The target is a DUF4286 family protein from Chloroflexota.

Target sequence: MAIVQRRVFYGKVGAADELVGWANEMYALIKTHNPSISYRVMSDHQSGRTDRVVAEIEVDSLADLDSMLSSLMEDEDLNAKFGEHFGKLGNLIEYAEVEQWTIH

Starting antibody Fv: VH: QVQLVQSGAEVKKPGASVKVSCKASGYTFKNSDINWMRQAPGQGLEWMGWILPRWKATTYADKFQGRVTFTLDTSISTAYMELSRLRSDDTAVYYCARPTEEFFFSSPLDIWGQGTLVTVSS VL: DVVMTQSPLSLPVTLGQPASISCRSSQSRPEDYAEKALHWYLQKPGQSPQLLIYEASNRASGVPDRFSGSGSGTDFTLKISRVEAEDVGVYYCMQMLGISVTFGQGTKLEIK

All structures and binding changes described here are computational predictions, not measurements.

The first variant carries H:F105Q and is predicted to bind about as well as the starting design, which remains the running best. (H: and L: mark the binder's heavy and light chains, each numbered sequentially; target residues have no prefix.) In CDR-H3, the phenylalanine rests against L89, whereas glutamine only grazes A96 and V98. The aromatic contact appears dispensable.

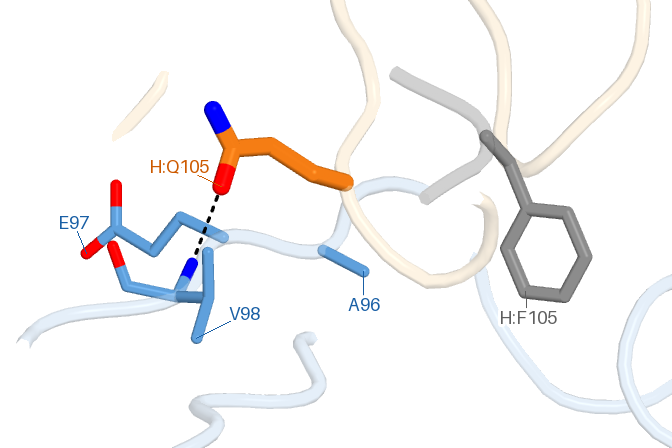
H:F105Q near A96, E97 and V98, with the old side chain gray, the new one orange and target residues blue. Throughout, dashed lines are the polar contacts of just the one model drawn; the discussion ignores those that don't recur across predictions.

With H:F103P and L:R29L together, predicted binding is preserved. Neither residue at H:103 holds a steady contact. In CDR-L1, leucine gives up the arginine's salt bridge to E94 and hydrogen bond to the G11 backbone, while elsewhere H:R54 gains contact with L69. The pair is not kept.

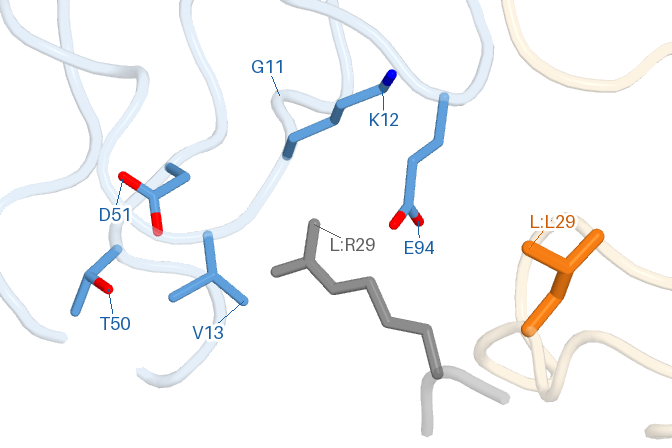
L:R29L near G11, K12 and E94.

Carrying H:W55S, the binder is severely impaired in predicted binding. The CDR-H2 tryptophan lies against L69, M73, F82 and F86, and with serine the binder cannot be placed reliably. A small polar side chain probably cannot cover this broad hydrophobic patch.

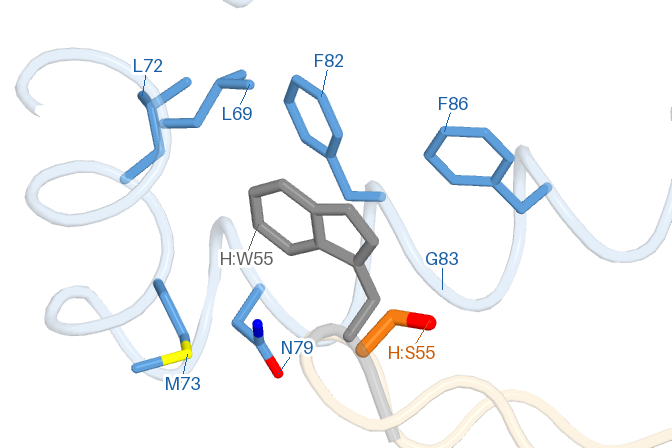
H:W55S laid onto the earlier pose, beside L69, M73, F82 and F86.

Combining H:A57L with H:F105Q renders the binder more potent in predicted binding, and this variant becomes the running best. In CDR-H2, alanine touches G83, while leucine reaches F86 and G87 on the same helix. H:Q105 meets V98, and H:W55 gains contact with G83 and hydrogen bonds to N79. The H:R54 salt bridge to D66 and the L:Y33 hydrogen bond to E94 are lost. Since H:F105Q alone changes little, the leucine's nonpolar reach is the likelier cause, although the two may cooperate.

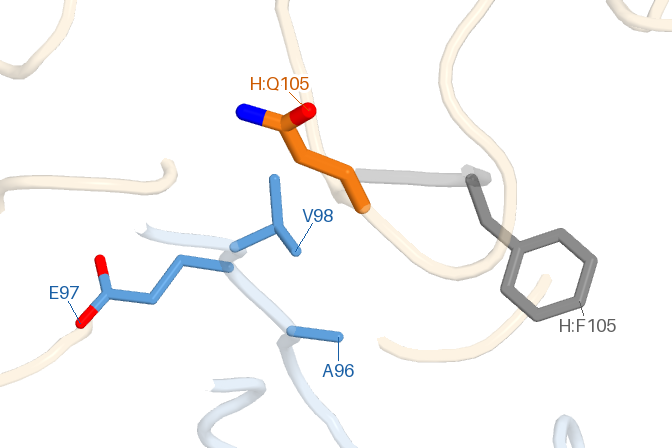
H:F105Q near A96, E97 and V98, with the old binder laid onto the new pose.

After H:S106V, modelled binding deteriorates sharply. This CDR-H3 serine sits against Y95 and hydrogen-bonds to the backbone of A96, in a target strand, through both its own backbone and its hydroxyl. Valine retains only the Y95 contact, and the pose shifts, separating H:F103 from M73 and L:Y33 from Y10. Both the missing hydroxyl and the added bulk may matter.

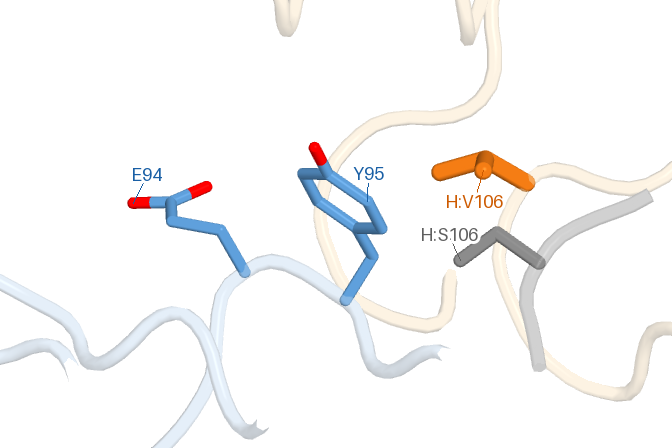
H:S106V beside E94 and Y95, with the old binder laid onto the new pose.

The next variant adds H:S106T and L:A37R to the running best, and is predicted to be much the weaker binder. Threonine keeps a hydrogen bond to A96 but loses the backbone pairing and the Y95 contact. The CDR-L1 arginine touches Y95, as alanine does. The binder shifts, gaining salt bridges to D66 while H:W55 loses its bonds to N79. Crowding near Y95 is plausible, but neither replacement can be blamed alone.

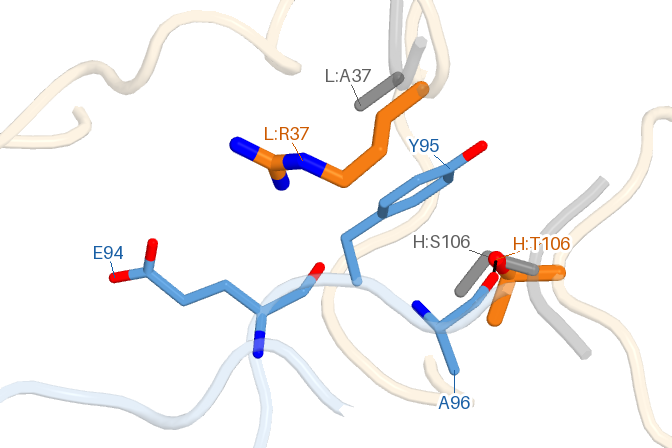
H:S106T and L:A37R around E94, Y95 and A96.

Set against the running best, the L:A37M variant is predicted to bind more weakly. Methionine still touches Y95, but neighboring L:K36 stops packing against E97. New contacts elsewhere, including a salt bridge from L:D32 to R49, do not make up the difference. The space beside Y95 seems to suit a small residue.

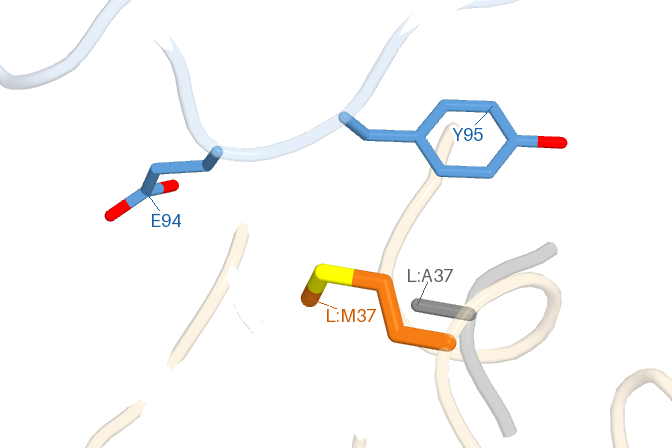
L:A37M beside E94 and Y95.

With H:L52V and H:E102D, computed binding is preserved, and the running best stands. Valine in CDR-H2 maintains the leucine's contact with F86, and neither acid at H:102 steadily engages the target. H:F104 gains M26 as H:F103 loses M73, so these conservative replacements seem only to redistribute packing.

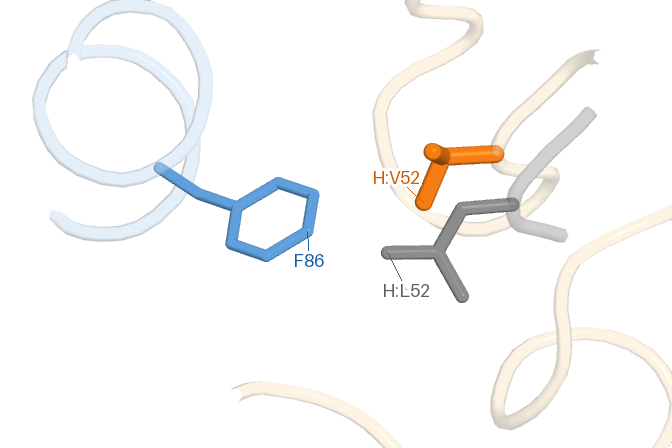
H:L52V beside F86.

Carrying L:K36T and L:A37L, the binder is greatly impaired in predicted binding. The lysine hydrogen-bonds to Y10, lies along Y95 and E97, and forms a salt bridge with E97. The variant has no dependable modelled placement. Threonine lacks the lysine's reach and charge, and leucine may crowd Y95, but their effects cannot be separated.

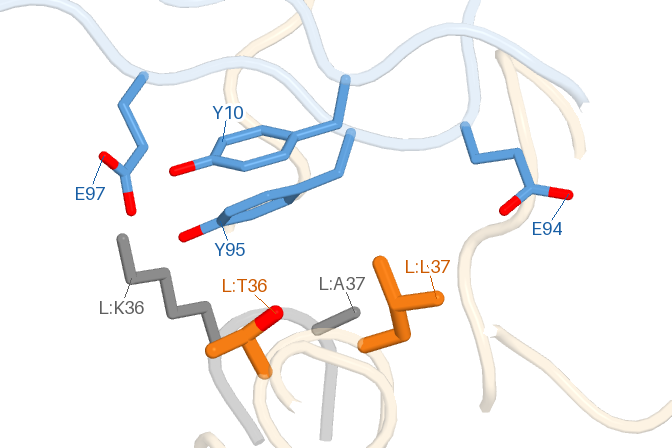
L:K36T and L:A37L near Y10, Y95 and E97.

H:L57F renders the binder less potent in the prediction. Phenylalanine touches F86 and G87 just as leucine does, but H:W55 loses its hydrogen bonds to N79 and H:R54 leaves M73, while salt bridges form to D66. The rigid ring may displace the loop, suggesting that a medium-sized side chain fits this helix best.

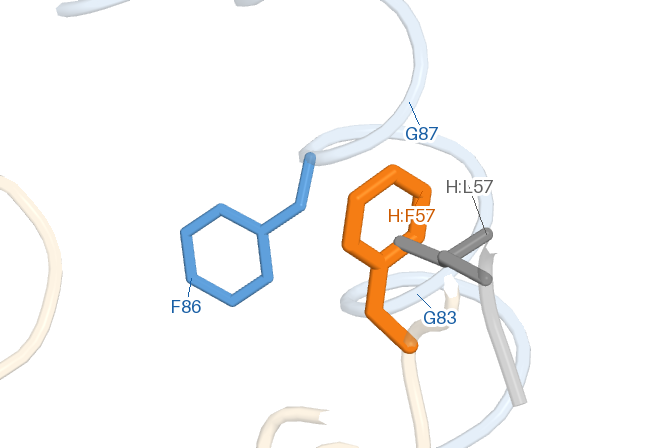
H:L57F beside G83, F86 and G87.

After L:G98A, predicted binding improves, and the replacement joins the running best. This CDR-L3 position keeps its backbone hydrogen bond to the E94 backbone, and the new methyl group meets I93. Alanine probably helps by adding nonpolar contact without disturbing that pairing, and it may also stiffen the loop.

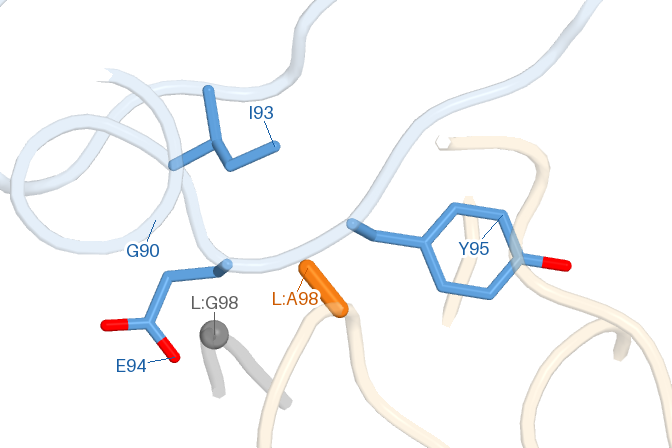
L:G98A near G90, I93, E94 and Y95.

The L:D32V variant, built from this running best, is predicted to be neither stronger nor weaker and is set aside. The CDR-L1 aspartate's salt bridge with R52 gives way to valine packing against Y10. L:Y33 regains its hydrogen bond to E94, but L:E31 approaches that same negative charge. The gains and losses plausibly cancel.

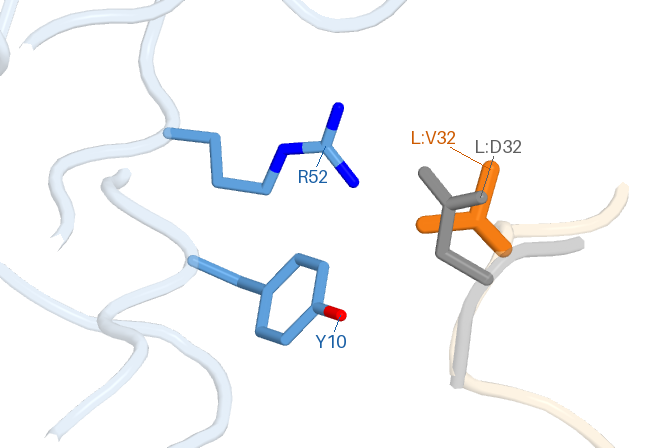
L:D32V near Y10 and R52.

Compared with the running best, the H:S106L variant is expected to bind far more weakly. Leucine touches Y95 but forfeits the serine's hydrogen bonds to A96. H:F104 pairs with the A96 backbone instead, and H:Q105 loses V98. Taken with the valine and threonine variants, this suggests that the site needs both serine's small size and its hydroxyl.

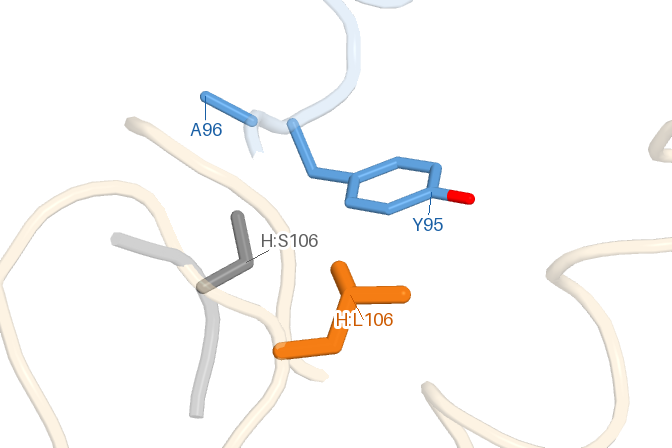
L106 replacing serine in H:S106L, beside Y95 and A96.

With H:F103Y, predicted binding is diminished. In the running best, this CDR-H3 phenylalanine hydrogen-bonds through its backbone to R7, whereas tyrosine leans on M73 instead. The added hydroxyl may reposition the residue unfavorably. Proline is tolerated here in an earlier paired variant, so the ring itself may not be essential.

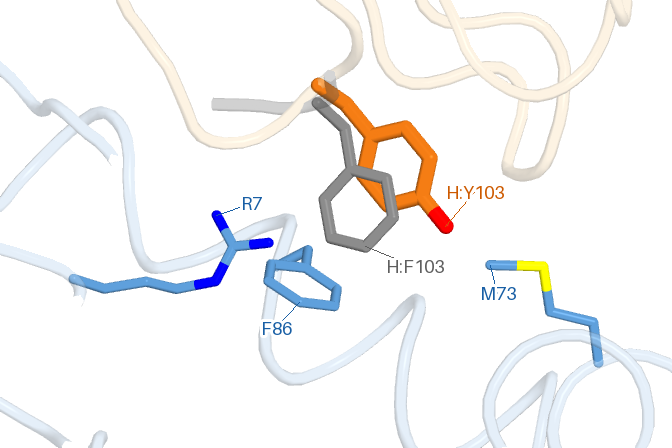
H:F103Y near R7, M73 and F86.

Carrying L:M96E, the binder is essentially unchanged in computed binding, and methionine stays. Either side chain at this CDR-L3 position only brushes Y95, which may explain why a new charge matters so little. L:D32 picks up a salt bridge to R49 without evident benefit.

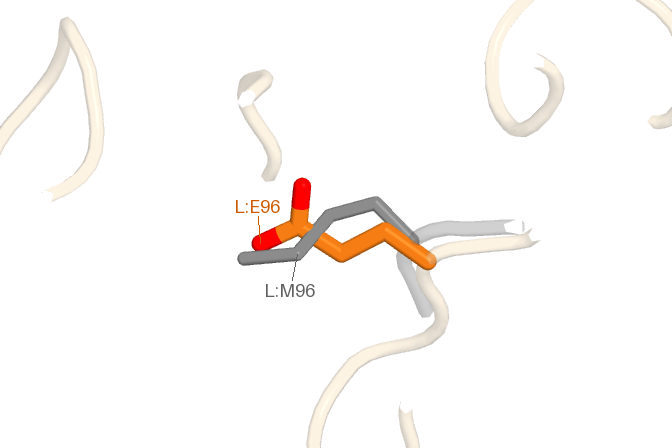
L:M96E, with no target residue close enough to be drawn.

L:I99N renders the binder more potent in predicted binding and is carried forward. The CDR-L3 isoleucine simply rests on G90, while asparagine keeps that contact and adds a hydrogen bond to the G90 backbone. Glycine leaves its backbone accessible, which suits a polar amide partner. L:D32 also engages R49, but it does so in the neutral L:M96E variant too, making the new hydrogen bond the likelier explanation.

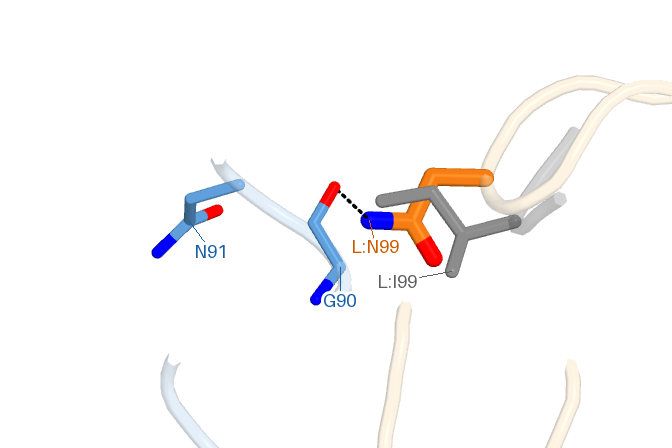
L:I99N beside G90 and N91.

The best design overall carries H:A57L, H:F105Q, L:G98A and L:I99N. It is predicted to bind far better than the start, with a confidently modelled interface.

Final sequence: VH: QVQLVQSGAEVKKPGASVKVSCKASGYTFKNSDINWMRQAPGQGLEWMGWILPRWKLTTYADKFQGRVTFTLDTSISTAYMELSRLRSDDTAVYYCARPTEEFFQSSPLDIWGQGTLVTVSS VL: DVVMTQSPLSLPVTLGQPASISCRSSQSRPEDYAEKALHWYLQKPGQSPQLLIYEASNRASGVPDRFSGSGSGTDFTLKISRVEAEDVGVYYCMQMLANSVTFGQGTKLEIK

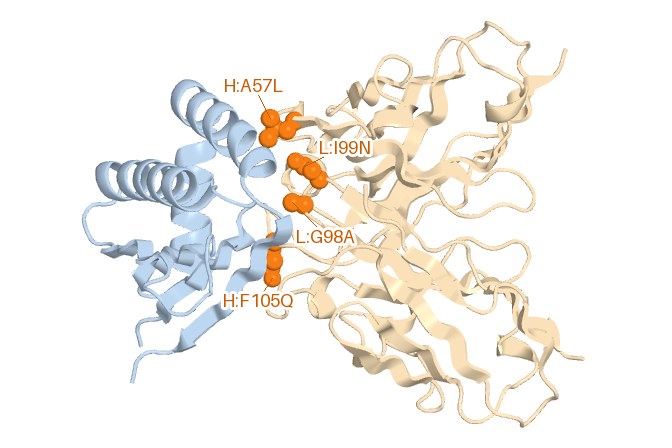
The whole final complex, with the target pale blue, the binder pale orange and the side chains that differ from the start as orange spheres.

The predictions favor a binder that holds both a helical patch and a strand of this target. On the patch formed by M73, F82, F86 and G87, they favor a large aromatic side chain at H:55, as tryptophan supplies, and a medium aliphatic one at H:57. Along the strand from E94 to E97, they favor serine at H:106 for bonding to the A96 backbone, a small alanine at L:37 beside Y95, and probably lysine at L:36 opposite E97. Nearby, alanine at L:98 adds packing against I93, and asparagine at L:99 bonds to the G90 backbone.

The predictions are more tolerant at H:105, L:32 and L:96, and extra salt bridges to D66 or R49 do not by themselves signal a better design. They disfavor shrinking H:W55 to serine, enlarging H:S106 or L:A37, and placing phenylalanine at H:57 or tyrosine at H:103.